Editing a minibinder against biotin carboxyl carrier protein

The starting design is a helical minibinder of 65 residues that rests its first two helices on the target, the biotin carboxyl carrier protein of acetyl-CoA carboxylase from Actinomycetes. All structures and binding outcomes here come from computation, not measurement.

Starting design: SEEEHLERMRRIFELLIRQGDAVNAEALLDNLRRVAEGASPAMRPRFEEMVRDFERELAALRRRQ

Target: MNGAGGDITDADVAIVTAPIVGTFYHAPEPGAEPFVAVGNVIDAGATIGIIEAMKLLNPVTADIGGTVARICVGNGEAVEFDQVLVEIAP

Folding the sequences together gives this model.
């Protein structure tokens, strides 16, 4: 018998993962406002950060909307393929 | 609605506390403070009460770490 779904739990959190190896940034340039902050409501397709790889900036987008629950990687930190970057409570 | 937003923020905060994630819990608290400043007069007391609750819970988490 499963438990009741629909509330925010580890099982109900959507994740946004790194599509490439590189350096993760929270904002489009140094000193700019971050793309998202914990507690912000975002739409599907929203940019949540960028990854710099080989001097190219690659936007990372969320597949679904919801409330940003967690930013898992610090600004300017290296990330690996499939590393969790952001968690969203739909 | 403001009520649905408040409820979701509470649930996210509880998740972050359970995970021991003080950094993101503090970020959510900062967001809640801003939301409270913009809240309707009818709802602002509810948001402000939640700010105080979150402050106490975050302080308790930090003492355990």
């Amino acid at each position: 018998m499963n438990g009741a779904g629909g509330d925010i739990t580890d099982a109900d959190v959507a994740i946004v993962t790194a599509p490439i190896v590189g350096t993760f940034y929270h904002a489009p340039e140094p000193g700019a406002e971050p793309f998202v902050a914990v507690g912000n409501v975002i739409d599907a397709g929203a940019t949540i950060g960028i990854i710099e790889a080989m001097k190219l900036l690659n936007p990372v987008t969320a597949d679904i909307g919801g409330t940003v629950a967690r930013i898992c990687v610090g600004n300017g930190e290296a990330v690996e393929f499939d590393q969790v970057l952001v968690e969203i409570a739909p | 609605s403001e009520e649905e937003h408040l409820e979701r923020m509470r649930r996210i905060f509880e998740l972050l506390i359970r995970q021991g994630d003080a950094v993101n819990a503090e970020a959510l608290l900062d967001n809640l403070r801003r939301v409270a400043e913009g809240a309707s007069p009818a709802m602002r007391p509810r948001f402000e009460e939640m700010v105080r609750d979150f402050e106490r819970e975050l302080a308790a988490l930090r003492r355990r770490q």

On the binder's first helix, Ile12 lies against target Thr67, Ala69 and Ala89, while Arg8 touches target Thr67 and hydrogen-bonds to the backbone of target Ala89 and Pro90. Binder Leu16, Gln19, Asp21 and Asn24 surround target Arg70. On the second helix, binder Asn24, Ala27, Leu28 and Asn31 gather around target Vald38's part of the strand, described below as the Val38 patch. Edits always refer to the binder, and the starting design is the first lead.

Trial 1. Problem: How does D21E+A27V stack up against the current lead on predicted binding? Solution: Far behind it. In the lead, binder Asp21 forms a salt bridge from a loop to target Arg70, and binder Ala27 rests on target Val38. The variant cannot be placed reliably on the target. Glutamate keeps the charge but reaches farther, and valine adds branching, so either could spoil a close fit.

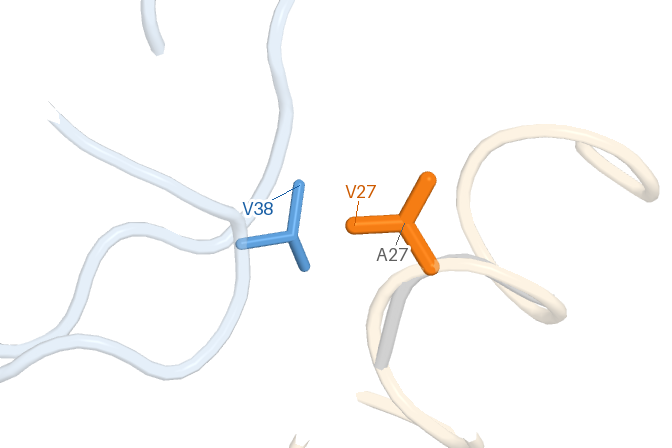
A27V is overlaid on the earlier pose beside target Val38, with the old side chain gray, the new one orange and the target blue. Only one of the repeated predictions is pictured each time, with dashes for its possible hydrogen bonds; some don't hold up in repeat predictions, and the text doesn't count them.

Trial 2. Problem: Could D21A+N31H boost affinity for the target? Solution: No, predicted binding falls sharply, and no dependable pose emerges. Alanine cannot make binder Asp21's salt bridge to target Arg70. Histidine puts a ring where binder Asn31 hydrogen-bonds to the backbone of target Val38 and touches target Gly39. Either edit could be responsible.

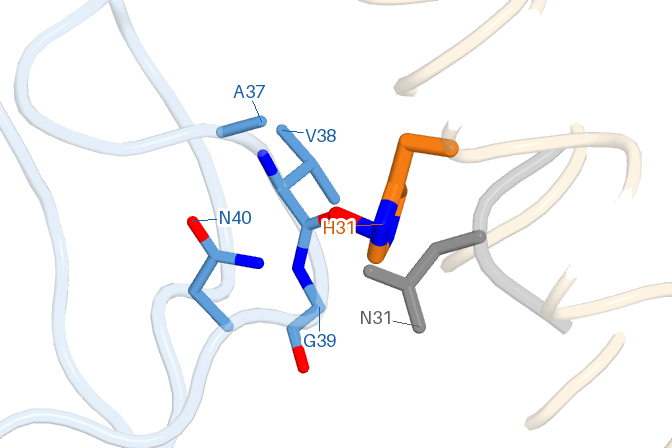
N31H is shown with target Ala37, Val38, Gly39 and Asn40.

Trial 3. Problem: Is Q19N+L28N a variant one would regret ordering? Solution: Probably; predicted binding is far worse, and its placement is uncertain. Asparagine may be too short to keep binder Gln19's hydrogen bond to target Arg70. The other edit puts a polar amide where binder Leu28 makes a hydrophobic contact with target Val38.

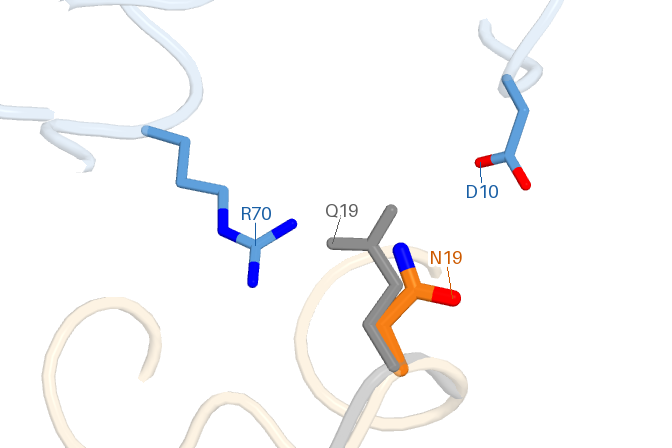
Q19N is overlaid on the earlier pose near target Asp10 and Arg70.

Trial 4. Problem: Does F13M hurt or help binding? Solution: Neither, by prediction. Binder position 13, on the first helix, makes no lasting target contact as phenylalanine or as methionine. Exchanging hydrophobic side chains there appears to matter little, and the edit is not kept.

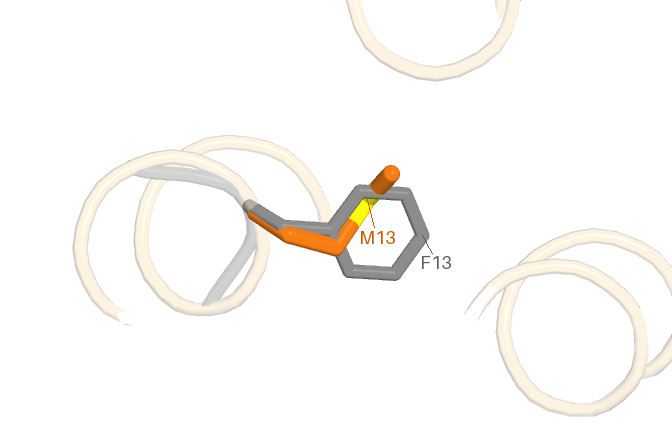
F13M is shown with no target residue close enough to draw.

Trial 5. Problem: How does L28R compare with the current lead? Solution: It falls far behind in predicted binding. Binder Leu28 sits against target Val38, whereas the arginine variant finds no convincing pose. This single edit shows that the position matters, probably because the site suits leucine's particular size, shape and nonpolar surface.

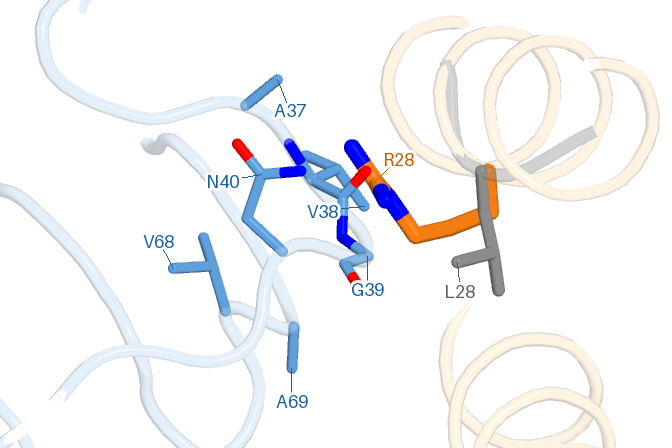
L28R is overlaid on the earlier pose near target Val38, Gly39, Val68 and Ala69.

Trial 6. Problem: Could R8V+Q19R strengthen binding? Solution: No, predicted binding stays about level, and the lead stands. Binder Val8 still touches target Thr67 but lacks arginine's hydrogen bonds to the target backbone. Binder Arg19 trades the hydrogen bond to target Arg70 for salt bridges with target Asp10 and Glu87, while sitting near Arg70's like charge. Binder His5 also gains contacts with target Gly39 and Val41, and binder Arg11 with target Gly5. The gains and losses may cancel.

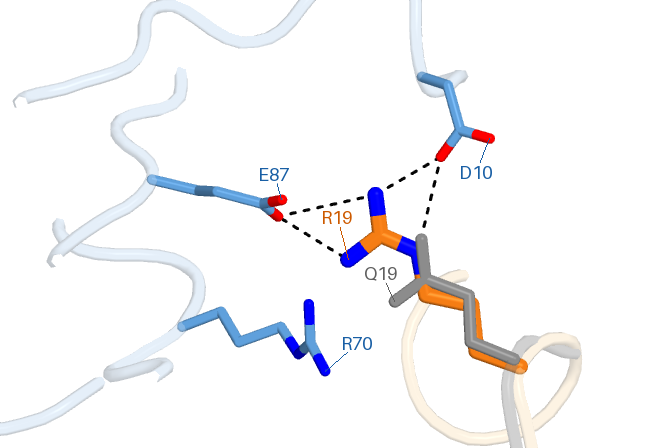
Q19R is shown with target Asp10, Arg70 and Glu87.

Trial 7. Problem: Would ordering E14D+Q19E be cause for regret? Solution: No, predicted binding improves, and this variant becomes the current lead. Binder Glu19 turns the hydrogen bond with target Arg70 into a salt bridge, although it lies near the negative target Glu87. Binder Asn24 loses its contact with target Val38, and binder position 14 has no steady contact before or after. The new charge pair is the likeliest explanation, but neither edit is tested alone.

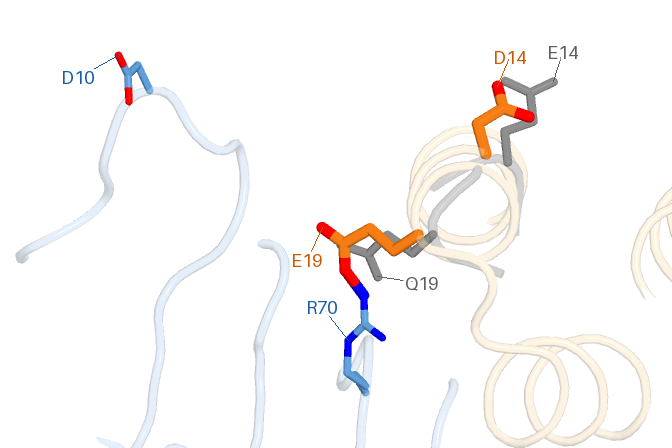
Q19E and E14D are shown with target Asp10 and Arg70.

Trial 8. Problem: Does L15S+L16E help or hurt? Solution: It hurts predicted binding badly, leaving no trustworthy pose. In the lead, binder Leu15 only grazes target Val13 and Glu87, while binder Leu16 lies against target Arg70. Another acid near that arginine might seem attractive, but arginine also has a hydrocarbon stem to pack against. Losing both leucines may remove needed nonpolar surface or weaken the helix.

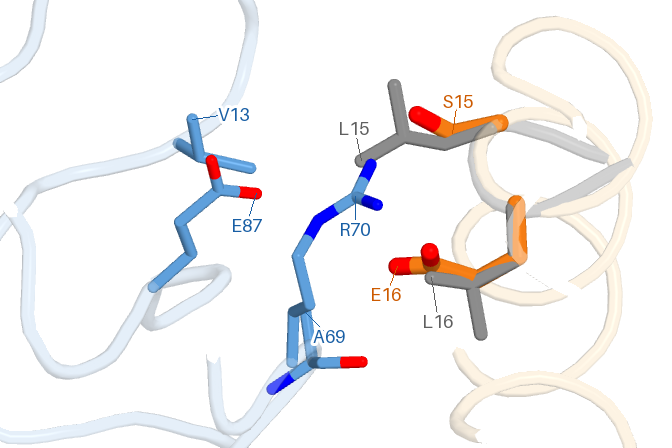
L16E and L15S are overlaid on the earlier pose near target Val13, Ala69, Arg70 and Glu87.

Trial 9. Problem: Where does R8Q+I12W stand against the current lead? Solution: Far behind in predicted binding. In the lead, binder Arg8 touches target Thr67, and binder Ile12 covers target Thr67, Ala69 and Ala89. The variant has no reliable placement. Tryptophan may be too bulky to let the helix lie close to these small side chains, though R8Q may contribute too.

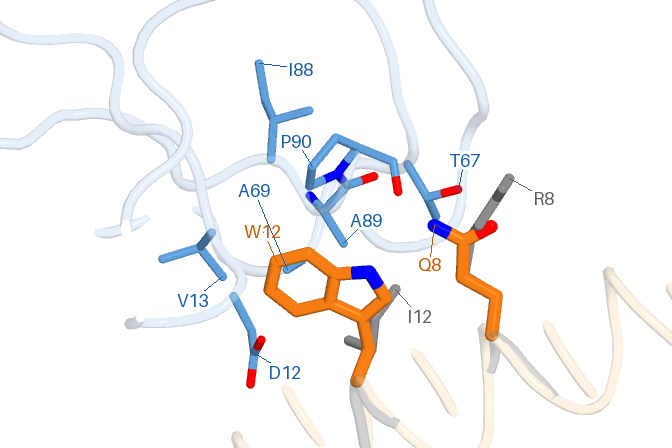
I12W and R8Q are overlaid on the earlier pose near target Thr67, Ala69, Ala89 and Pro90.

Trial 10. Problem: Could L15F+N31D raise affinity? Solution: No, computed binding drops steeply. Binder Phe15 makes fuller contact than leucine, resting on target Ile8 and Val13, and binder Arg11 and Ile12 also reach that isoleucine. However, binder Asp31 only brushes target Val38 and Gly39, losing asparagine's hydrogen bonds to the Val38 backbone and target Asn40. Binder Asp14 also comes near the like charge of target Asp7. Aspartate lacks asparagine's hydrogen-bond donor, a loss that may outweigh the added packing.

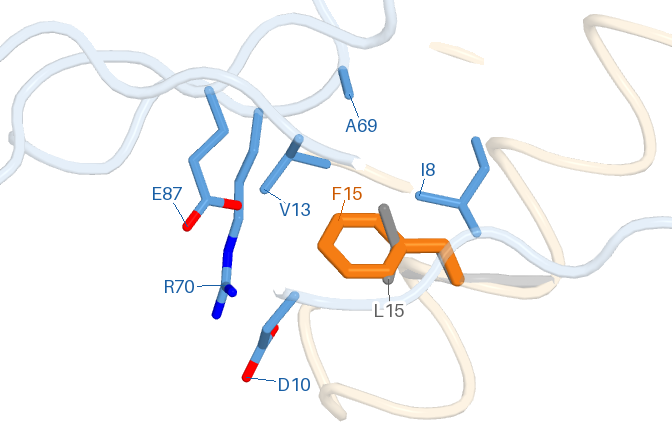
L15F is shown near target Ile8, Val13 and Glu87, with the old binder overlaid on the new pose.

Trial 11. Problem: Would one regret ordering E3R+H5P? Solution: Probably; predicted binding gets worse. Neither binder position holds a steady target contact before or after. Elsewhere, binder Asn31 loses its hydrogen bond to the backbone of target Val38, although binder Asn24 regains contact with that valine and binder Glu19 is no longer close to target Glu87. Proline lacks a backbone amide hydrogen and may disturb the first helix, affecting the interface indirectly.

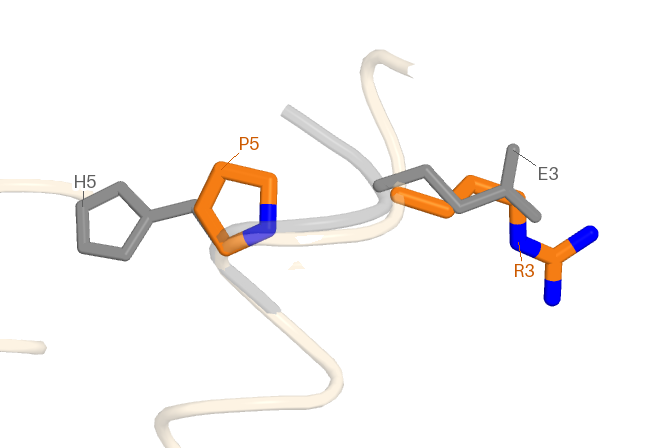
H5P and E3R are shown with no target residue in drawing range.

Trial 12. Problem: Does E3R+M50Q hurt or help binding? Solution: Neither; the prediction is about the same, so the lead stays. Binder positions 3 and 50, on the first and third helices, have no lasting target contact in either design. Since E3R appears tolerable here, H5P is the likelier cause of the previous trial's decline.

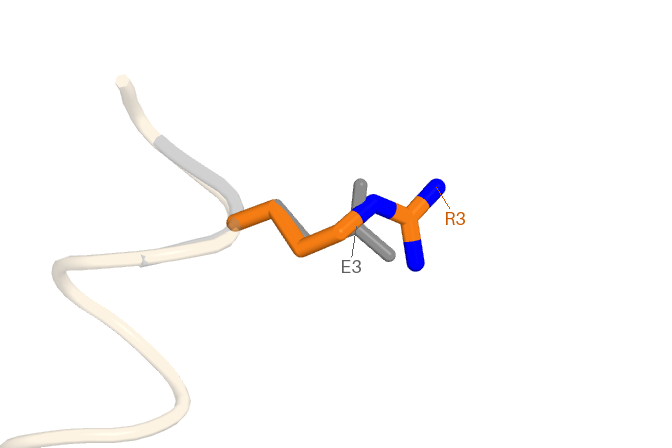
E3R is shown with the old binder overlaid on the new pose and no target residue nearby.

Trial 13. Problem: How does L16W+L28W stack up against the current lead? Solution: Far behind, according to the prediction. Binder Leu16 and Leu28 rest on target Arg70 and Val38 respectively, and with tryptophans no clear pose is found. Both positions remain hydrophobic, which suggests that size or shape matters at one or both.

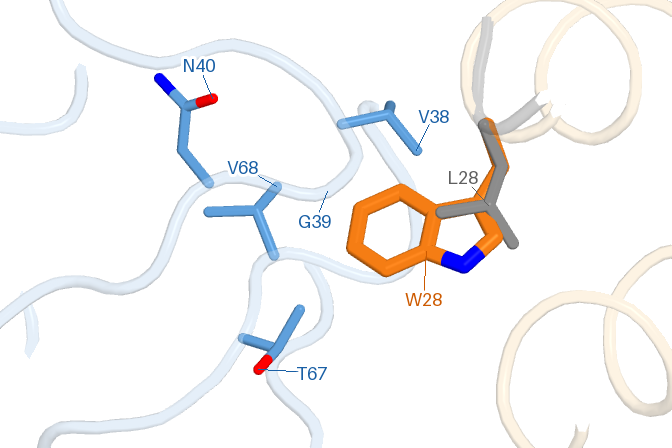
L28W is overlaid on the earlier pose near target Val38, Gly39, Thr67 and Val68.

Trial 14. Problem: Could L28I+N31I boost binding? Solution: No, modelled binding is much weaker, and the placement becomes uncertain. At binder position 28, isoleucine keeps leucine's size but branches closer to the backbone, which may fit target Val38 poorly. At binder position 31, it cannot make asparagine's hydrogen bonds to target Val38 and Asn40. The two effects cannot be separated.

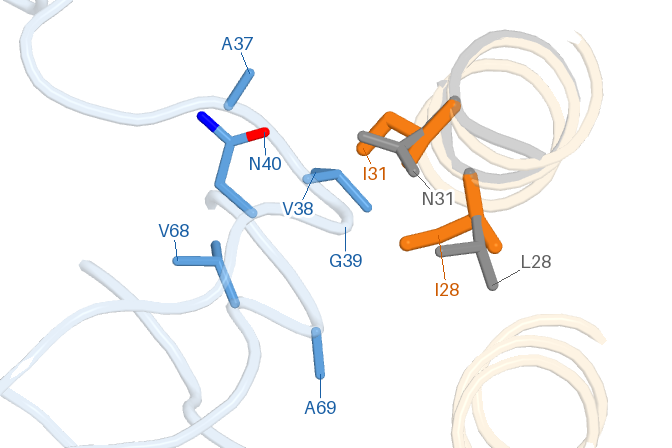
N31I and L28I are overlaid on the earlier pose near target Val38, Gly39 and Asn40.

Trial 15. Problem: Is L15R+R63A an order one would regret? Solution: No, it improves predicted binding, and both edits join the current lead. Where leucine only skims target Val13 and Glu87, binder Arg15 lies against the valine and forms a salt bridge with the glutamate, despite being near target Arg70. Binder Glu19 is no longer close to target Glu87. Binder position 63 has no steady contact either way, so L15R is the more plausible cause, though it is not isolated.

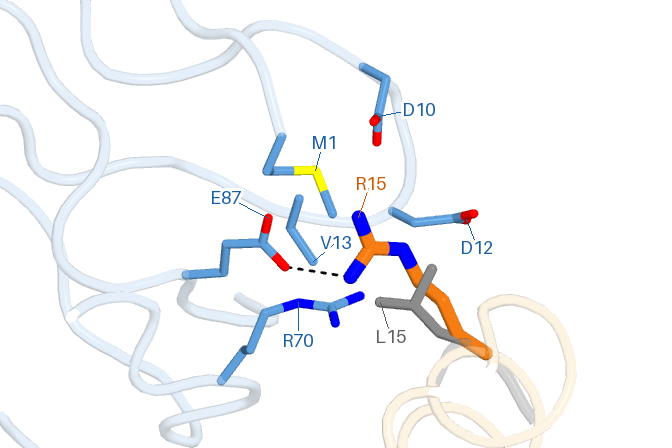
L15R is shown with target Asp10, Val13, Arg70 and Glu87.

Trial 16. Problem: Does R8F+N31Y help or hurt? Solution: It hurts predicted binding greatly. In this lead, binder Arg8 touches and hydrogen-bonds to target Thr67; phenylalanine loses the bond but contacts target Ile8, Thr67 and Ala89. Binder Tyr31 keeps asparagine's contact with target Gly39 and adds a hydrogen bond to its backbone, and binder Arg15 reaches target Ile8. These contacts do not explain so large a drop, but the pose shifts, perhaps to accommodate the rings.

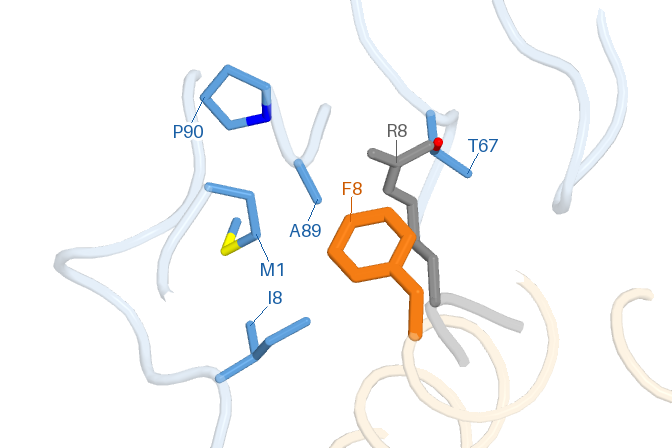
R8F is shown with target Ile8, Thr67, Ala89 and Pro90.

Trial 17. Problem: How does R11K compare with the current lead? Solution: It comes out ahead in predicted binding and is kept. Binder Arg11 has no steady target contact, whereas Lys11 lies against target Gly6 and Ile8 and hydrogen-bonds to the Gly6 backbone. Binder Arg15 gains contact with target Ile8 and Thr9, and binder His5 bonds to the backbone of target Gly39. The charge is unchanged, so lysine's slimmer tip may simply fit the target's N-terminal segment better.

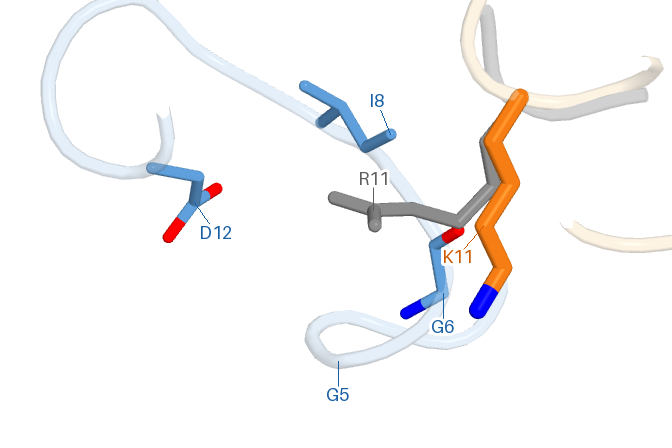
R11K is shown with target Gly5, Gly6, Ile8 and Asp12.

The best design overall carries R11K+E14D+L15R+Q19E+R63A. Its predicted binding is far better than the starting design's, and its interface is modelled with confidence.

Final design: SEEEHLERMRKIFDRLIREGDAVNAEALLDNLRRVAEGASPAMRPRFEEMVRDFERELAALRARQ

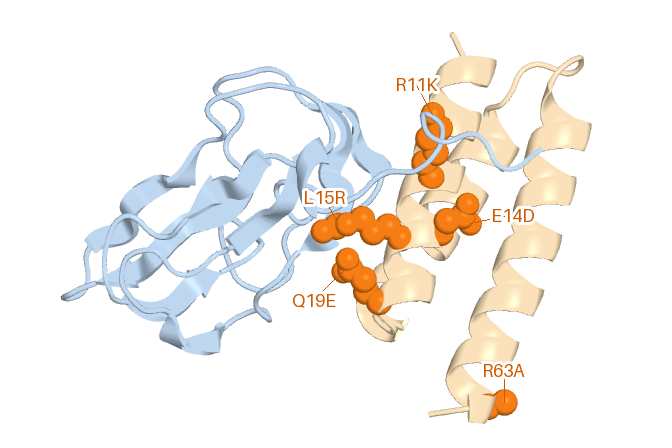
The final complex shows the target in pale blue and the binder in pale orange, with side chains that differ from the start as orange spheres.

The predictions favor a binder that surrounds target Arg70 with acids at positions 19 and 21 and leucine at 16. They also favor arginine at binder position 15, which in the final design pairs with target Asp10 and Glu87, and lysine at 11 against target Gly6 and Ile8. Binder Arg18 adds a hydrogen bond to the backbone of target Ile8.

Along the target's strands, the predictions favor modest side chains. Binder Ile12 covers target Thr67, Ala69 and Ala89, and binder Ala27 and Leu28 meet target Val38. Binder Asn24 and Asn31 supply amides that bond to the backbone of target Ile71 and Val38 respectively.

The predictions argue most directly against arginine at binder position 28. On the less certain evidence of paired edits, they also discourage other replacements for binder Leu28, changes to Asp21 or Asn31, tryptophan at 12 or 16, an acid at 16, and proline in the first helix.